# A nanobody against an EVE domain protein, mutant by mutant

The starting design was a 118-residue nanobody (VHH) that could not be placed with any certainty on its target, an EVE domain-containing protein from Alphaproteobacteria. All the structures and effects on binding described here were predicted by computer, and none was measured at the bench.

Target sequence: MAFWLVKSEPEAFSWAQQLDHGVEPWTGVRNYQARNNLSAMKNGDLALFYHSVSEKRIVGVVEVVREAYPDPTAEDPRWVCVDVKAMGAFAHPVSLADIKADPALAEMALLKQSRLSVAPVTETEFRHLTQIGGWTRP

Starting nanobody: EVQLVESGGGVVQPGGSLRLSCAASGFTFSLNIMAWYRQAAGIERELIASIYRVGTATYVDSVKGRFTISRDNSENTMYLQMNSLRAEDTGLYYCARIAQIDIVVEYWGQGTLVTVSS

Structure prediction before any mutation:
């Protein structure tokens, strides 16, 4: 089981929309490194859902339920998407500022590669974040 | 080839209404997030409304309650119903296809002019 962080601007696609729909394709990735990270995902992997730009906070967890396939919103077949399922909200969303202030999270890809929309997260980082955010697997 | 063609712009008095249409072709419309942008003279285009593939909509504060974005996936068409129009709504209105994870415009239409004047 691997752990990830996926970014979405809430004005384009929000946690509320993810939760309402249940399972949604994670489309629109057009960065080479992010695309490769999607391709590495396996069914059962968990991802932190991060509201970018206007909010800058982790708000929930999604599970990968369909491994990478061609992104149907792309004209170019190099781009892929996965399907993700809403797995519950953080009781206490965790802000980028909180993450920057926490020495246990200092090496997160979120901090080191700020432009990467699909990033790996270590198991230790995931457990730490879910503990402070008050998330438990449903 | 991706094409977005706006229509429905025109001249209207303050308090009036207009309905804009955006005819889409060259892509799978029903799977894509669509948006309306507007551009007043001398400023950059601004996002005013977006609509997810099954019709959930998001609006900027300046148009909430006055504008309604909608889509008909069977006709590959997006709409903007504009009510209670104000002089500050004057501008070019653009149909756009945006990326799901970032508000990045992948394709623009040509724009349709809306003029609100007495």
């Amino acid at each position: 089981m691997a752990f990830w962080l996926v970014k979405s601007e809430p004005e384009a696609f929000s946690w509320a929309q993810q939760l309402d729909h249940g399972v949604e394709p994670w489309t629109g990735v057009r960065n080479y490194q992010a695309r490769n990270n999607l391709s590495a995902m396996k069914n059962g992997d968990l991802a932190l859902f991060y509201h970018s730009v206007s909010e800058k906070r982790i708000v929930g967890v999604v599970e990968v339920v369909r491994e990478a396939y061609p992104d149907p919103t792309a004209e170019d077949p190099r781009w892929v998407c996965v399907d993700v399922k809403a797995m519950g909200a953080f009781a206490h969303p965790v802000s980028l500022a909180d993450i920057k202030a926490d020495p246990a999270l200092a090496e997160m890809a979120l901090l080191k590669q700020s432009r990467l929309s699909v990033a790996p997260v270590t198991e230790t980082e995931f457990r730490h974040l879910t503990q402070i955010g008050g998330w438990t697997r449903p | 080839e991706v094409q977005l063609v706006e229509s429905g712009g025109g001249v209207v008095q303050p308090g009036g209404s207009l309905r804009l249409s955006c005819a889409a072709s060259g892509f799978t419309f029903s799977l894509n997030i669509m948006a309306w942008y507007r551009q007043a003279a001398g400023i950059e285009r601004e996002l005013i409304a977006s609509i997810y593939r099954v019709g959930t909509a998001t609006y900027v504060d300046s148009v909430k309650g006055r504008f309604t974005i909608s889509r008909d996936n069977s006709e590959n068409t997006m709409y903007l119903q504009m009510n209670s129009l104000r002089a500050e709504d004057t501008g070019l209105y653009y149909c756009a296809r945006i990326a799901q994870i970032d508000i990045v415009v992948e394709y623009w239409g040509q724009g349709t002019l809306v003029t609100v004047s007495s």

Residues are numbered sequentially along each chain, without an antibody numbering scheme. Every mutation was in the nanobody, and each mutant was built on the best design so far and compared with it.

## 1. V54Y

V54Y, in CDR2, was predicted to stabilize the complex greatly and was carried forward. The nanobody now settled into a defined pose, with Tyr54 lying against His21 on a target helix. An aromatic ring reaches farther than valine and offers a broader face, which probably gave the loop something to rest on.

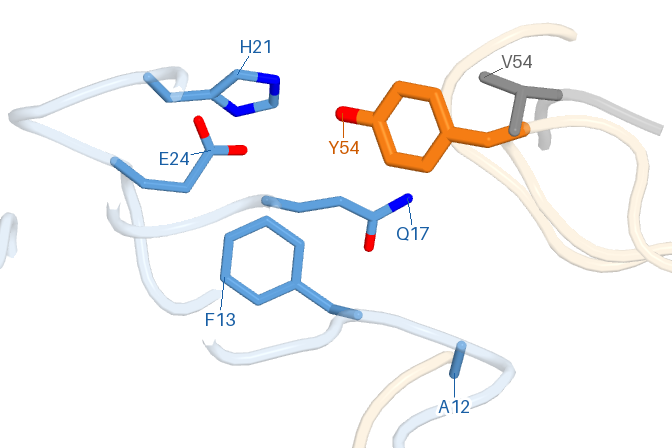
V54Y, with the old binder laid onto the new pose, shows the old side chain in gray, the new in orange, and target residues including Gln17, His21 and Glu24 in blue. Here and below, any dashes link polar atoms that lie close in one sampled model; some don't hold up in repeat predictions, and the text doesn't count them.

## 2. R53L+I101N+V104I

Combining R53L in CDR2 with I101N and V104I in CDR3 gave a mutant that severely underperformed in silico and was dropped. Beforehand, Arg53 had formed a salt bridge with target Glu24, and Val104 had leaned on target Arg30. Ile101 had nestled among target Ser8, Trp26, Gly28 and Val29, its main chain hydrogen-bonded to that of Gly28. The mutant had no reliable pose, and the damage could not be assigned to any single mutation.

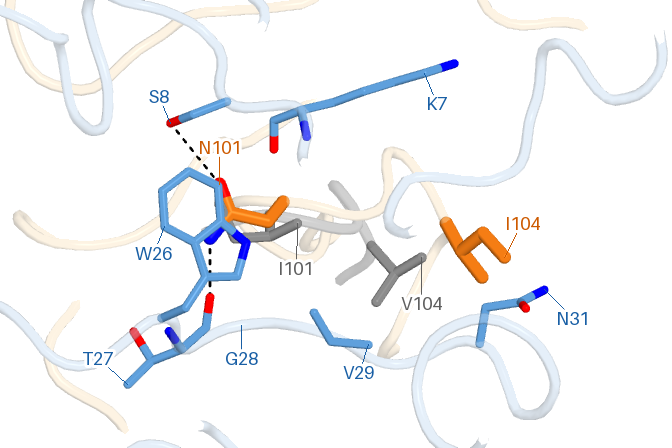
I101N and V104I are shown with target residues including Ser8, Trp26, Gly28 and Val29.

## 3. N32H

The CDR1 mutant N32H outperformed the best design so far in silico and replaced it. Asn32 had only grazed target Thr73, whereas histidine packed against it and hydrogen-bonded to its backbone. The ring presumably helped by supplying both a flat surface and a polar nitrogen. Elsewhere, the nanobody's Tyr54 slipped off target His21.

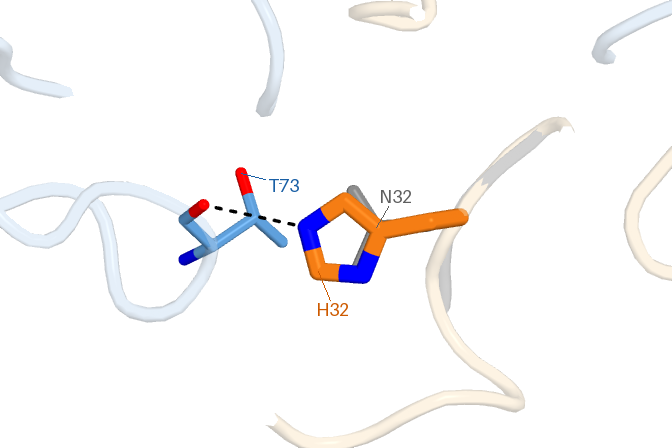
N32H is shown beside target Thr73.

## 4. Y54D

A large destabilization was predicted for Y54D in CDR2, so tyrosine stayed. Tyr54 had been resting on target Gln17, while aspartate touched and hydrogen-bonded to target His21. The whole pose shifted: the nanobody gained contacts such as Leu31 with target Pro72, but lost those of Val2, Leu31 and Tyr52 with target Glu75, Thr73 and Glu11, respectively. The new hydrogen bond apparently could not make up for losing the ring, and a negative charge may have been unwelcome near target Glu24.

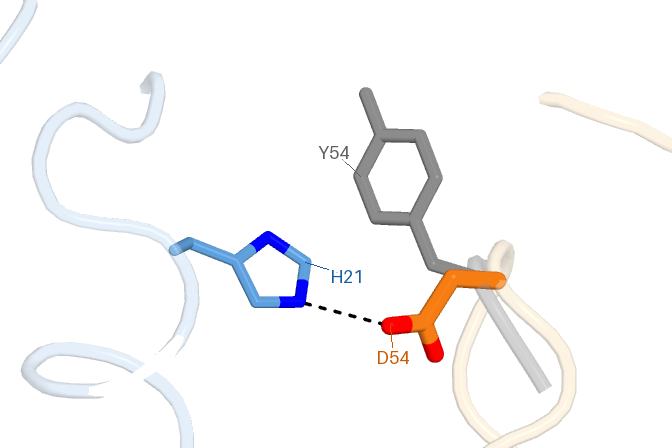
Y54D is shown with target His21, the old binder laid onto the new pose.

## 5. I101L

I101L, in CDR3, underperformed by a wide margin in silico and was set aside. Leucine kept isoleucine's packing partners and its main-chain bond to target Gly28, and also reached target Thr27. The nanobody's Tyr54 regained target His21 and its Arg97 bonded to the backbone of target Thr73, while its Ile103 lost target Glu9. These contacts did not explain so large a drop.

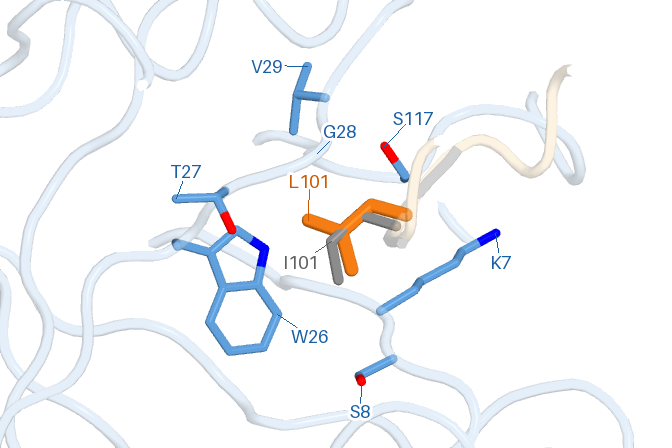
I101L is shown with target residues including Ser8 and the stretch from Trp26 to Val29.

## 6. L31S+Y52S+I101T

L31S+Y52S+I101T, a mutation in each CDR, was predicted to stabilize the complex, and all three were kept. Ser31 retained little of leucine's contact with target Thr73, and Ser52 held on to target Ala12 but gave up Glu11. Thr101 lost the packing against target Ser8 and Trp26, preserved the contacts with Gly28 and Val29, and added a hydrogen bond to the backbone of Thr27.

The nanobody's Ile33 also came to rest on target Ala12, and its Tyr54 on target Phe13 and His21. Smaller side chains may have let the loops seat more closely, but no mutation was tested alone.

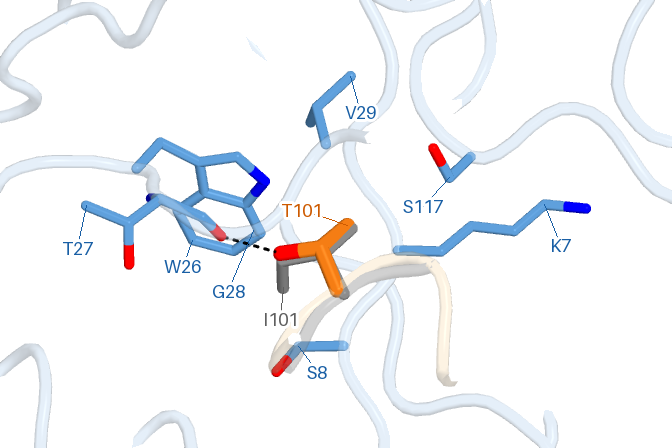
I101T is shown with target residues including Trp26, Thr27, Gly28 and Val29.

## 7. Y107H

At the end of CDR3, Y107H was predicted to destabilize the complex strongly and was not retained. Tyr107 had both packed against target Glu75 and hydrogen-bonded to it, whereas histidine made no lasting contact with the target. The shorter side chain probably could not span the distance to the carboxylate.

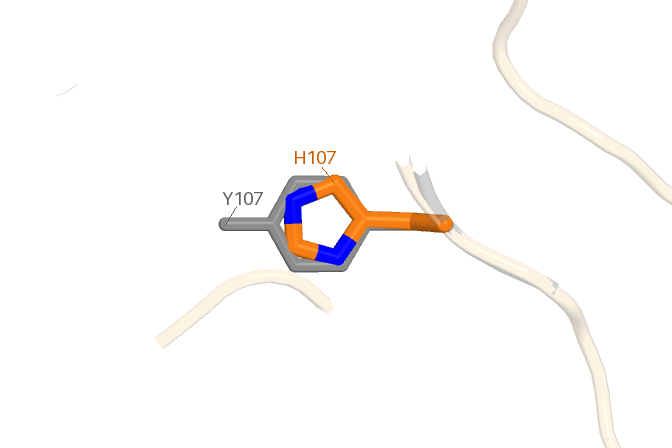
Y107H is shown with the old binder laid onto the new pose and no target residue near enough to draw.

## 8. I103V

I103V, in CDR3, left the predicted stability essentially unchanged, and isoleucine remained. Ile103 had rested on target Glu9, which valine, shorter by a carbon, scarcely reached. That contact therefore seemed to contribute little, making its loss an unlikely explanation for the I101L result.

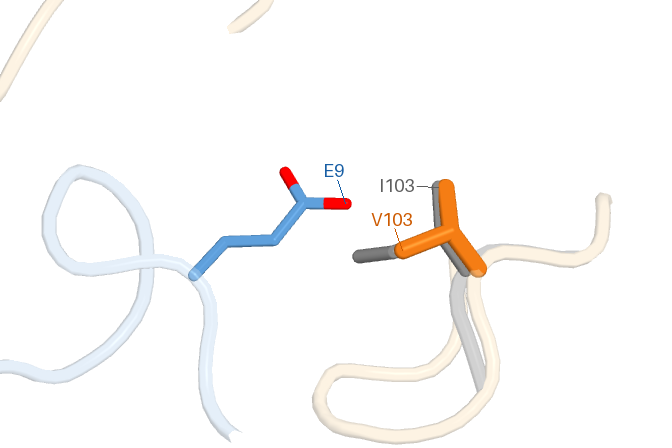
I103V is shown next to target Glu9.

## 9. H32Y+T101I+I103F

The mutant carrying H32Y in CDR1 and T101I+I103F in CDR3 heavily underperformed in silico and was discarded. Tyr32 packed on target Thr73 and bonded to its backbone, where His32 at this stage only packed. Ile101 recovered target Ser8 and Trp26 but lacked threonine's hydrogen bonds to Thr27 and Gly28, and Phe103 merely brushed target Glu9. The nanobody's Val2 and Tyr54 also lost target Glu75 and Phe13, respectively. Disturbed backbone pairing in CDR3 was a plausible cause, though the mutations could not be separated.

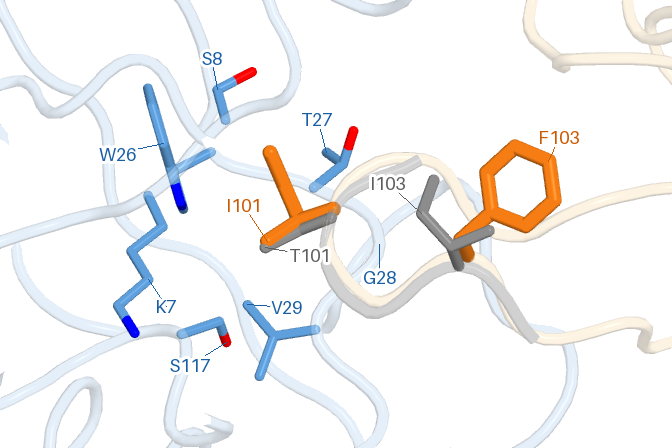
T101I and I103F are shown with target residues including Ser8, Trp26, Thr27 and Gly28.

## 10. S52N

With S52N in CDR2, the nanobody outperformed its parent in silico and became the best design so far. Serine had simply touched target Ala12. Asparagine kept that contact and hydrogen-bonded to the backbone of target Glu11 and Ala12, its amide apparently having the reach that the hydroxyl lacked. Nearby, the nanobody's Tyr54 gained a hydrogen bond to target Glu24, while its Thr56 came away from target Glu11.

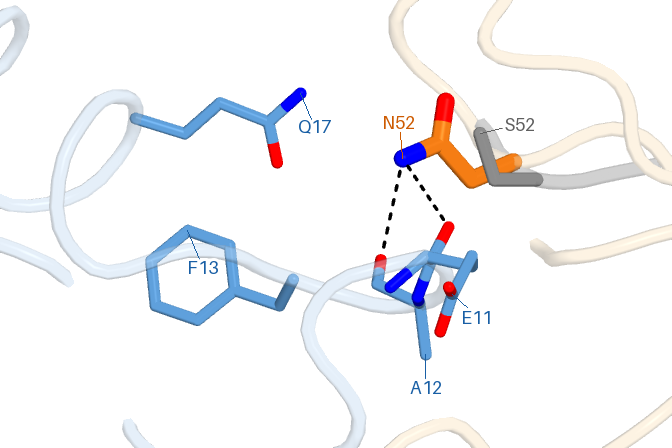
S52N is shown with target Glu11, Ala12, Phe13 and Gln17.

## 11. D102S

D102S, in the middle of CDR3, was predicted to be highly destabilizing and was rejected. Asp102 had paired its main chain with that of target Gly28 and packed on target Arg30, while its side chain hydrogen-bonded to target Ser117 and the backbone of Arg30 and Asn31. With serine, no dependable pose emerged. A carboxylate can accept hydrogen bonds from several directions at once, which a lone hydroxyl probably could not reproduce.

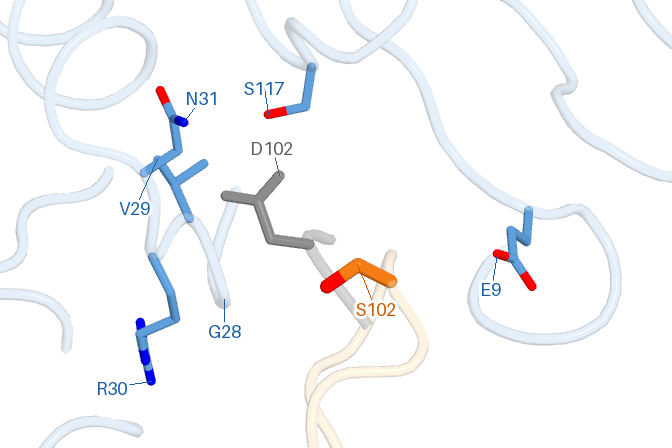
D102S is shown with target residues including Gly28, Arg30, Asn31 and Ser117, the mutant laid onto the earlier pose.

## 12. T101R

The CDR3 mutant T101R underperformed in silico, so threonine was kept. Arginine maintained hydrogen bonds to the backbone of target Thr27 and Gly28 and added another to that of Pro25. Its packing, however, moved from target Gly28 and Val29 to Phe13 and Trp26, and the nanobody's Gln100 lost its own contact with Phe13. The long side chain may have displaced its neighbor, and holding it still would also be expected to cost entropy.

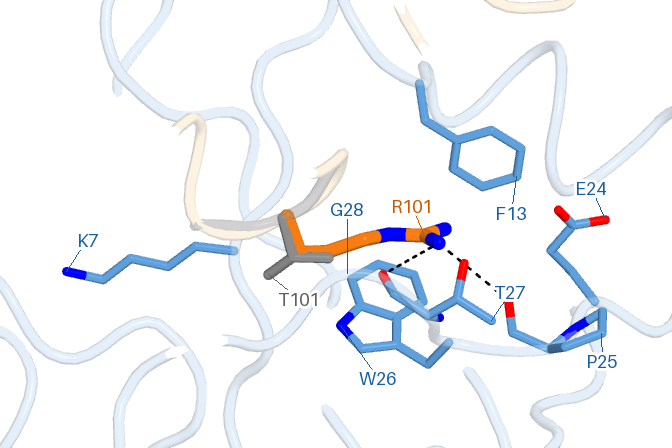
T101R is shown with target residues including Phe13, Pro25, Trp26 and Thr27.

## 13. N52P+V104Q+Y107K

Together, N52P in CDR2 and V104Q+Y107K in CDR3 were predicted to destabilize the complex severely, and none was adopted. Asn52 had bonded to the backbone of target Glu11 and Ala12, Val104 had lain against target Arg30, and Tyr107 had held target Glu75. The mutant could not be positioned reliably. Proline cannot donate a hydrogen bond, and position 107 had already proved sensitive, so more than one mutation may have contributed.

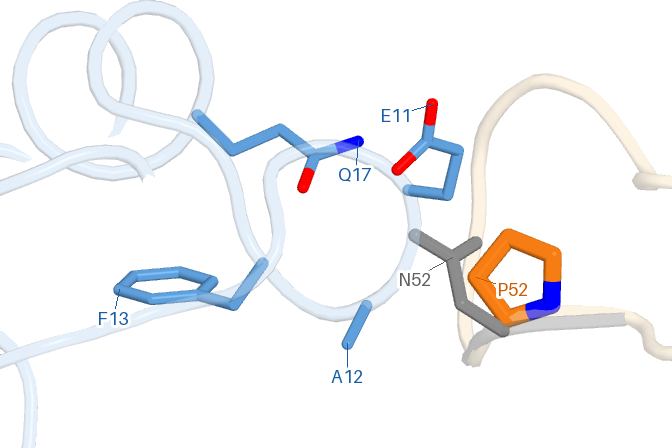
N52P is shown with target Glu11, Ala12, Phe13 and Gln17, the mutant laid onto the earlier pose.

## 14. D102T

D102T, in CDR3, greatly underperformed in silico, leaving aspartate in place. As with serine, the well-defined arrangement around target Gly28, Arg30, Asn31 and Ser117 gave way to an uncertain pose. The two results suggested that this site needed the charge or shape of aspartate, and that being small and polar was not enough.

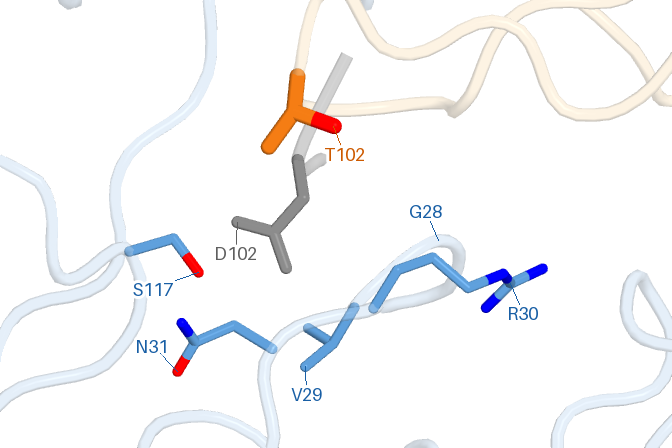
D102T is shown with target Gly28 through Asn31 and Ser117, the mutant laid onto the earlier pose.

## 15. N52T

For N52T in CDR2, the prediction was a large destabilization, and asparagine was retained. Threonine still touched target Ala12 but made no hydrogen bond to the backbone there or at Glu11. It resembled serine in this respect, supporting the idea that the longer amide was what suited this loop.

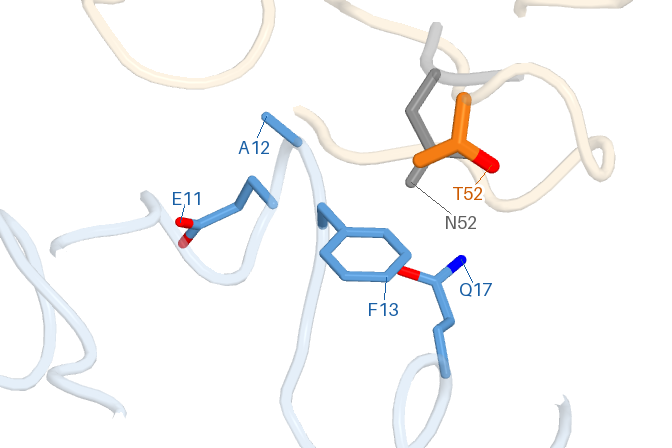
N52T is shown with target Glu11, Ala12, Phe13 and Gln17.

## The best design and what the target wants

Mutant 10 was the best overall, carrying L31S+N32H+Y52N+V54Y+I101T relative to the start. It far outperformed the starting nanobody in silico, and its interface was predicted with confidence.

Final nanobody: EVQLVESGGGVVQPGGSLRLSCAASGFTFSSHIMAWYRQAAGIERELIASINRYGTATYVDSVKGRFTISRDNSENTMYLQMNSLRAEDTGLYYCARIAQTDIVVEYWGQGTLVTVSS

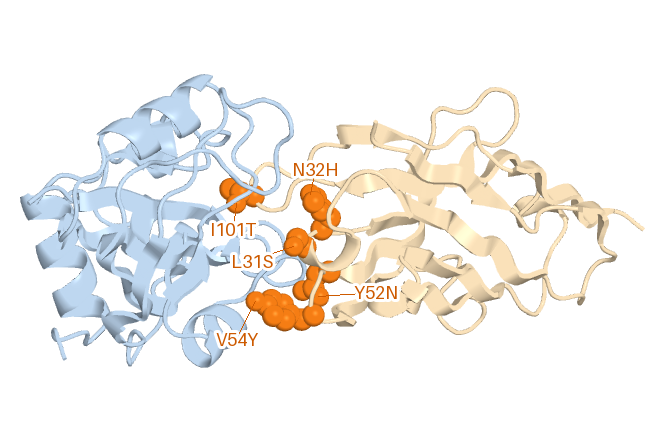
The whole final complex is shown with the target in pale blue, the nanobody in pale orange, and side chains that differ from the start as orange spheres.

The predictions favor a binder that hydrogen-bonds to the exposed backbone of the target's loops. In CDR3, that means aspartate at 102, facing target Arg30, Asn31 and Ser117, and a residue at 101 that preserves main-chain pairing with target Gly28. The best design had threonine there, although it arrived with other mutations. Asparagine at 52 is favored for the backbone of target Glu11 and Ala12, and histidine at 32 for that of target Thr73.

Tyrosines are favored at 54, against target Phe13, Gln17, His21 and Glu24, and at 107, against target Glu75. The modelled interface also had salt bridges from the nanobody's Arg53, Arg97 and Glu106 to target Glu24, Glu75 and Arg30, respectively, though none was tested in isolation. Position 103 accepted either isoleucine or valine.

The predictions argue against serine or threonine at 102, threonine at 52, aspartate at 54, histidine at 107, and leucine or arginine at 101. Several of these look conservative on paper, but against this target the length and shape of a side chain appeared to matter as much as its chemical class.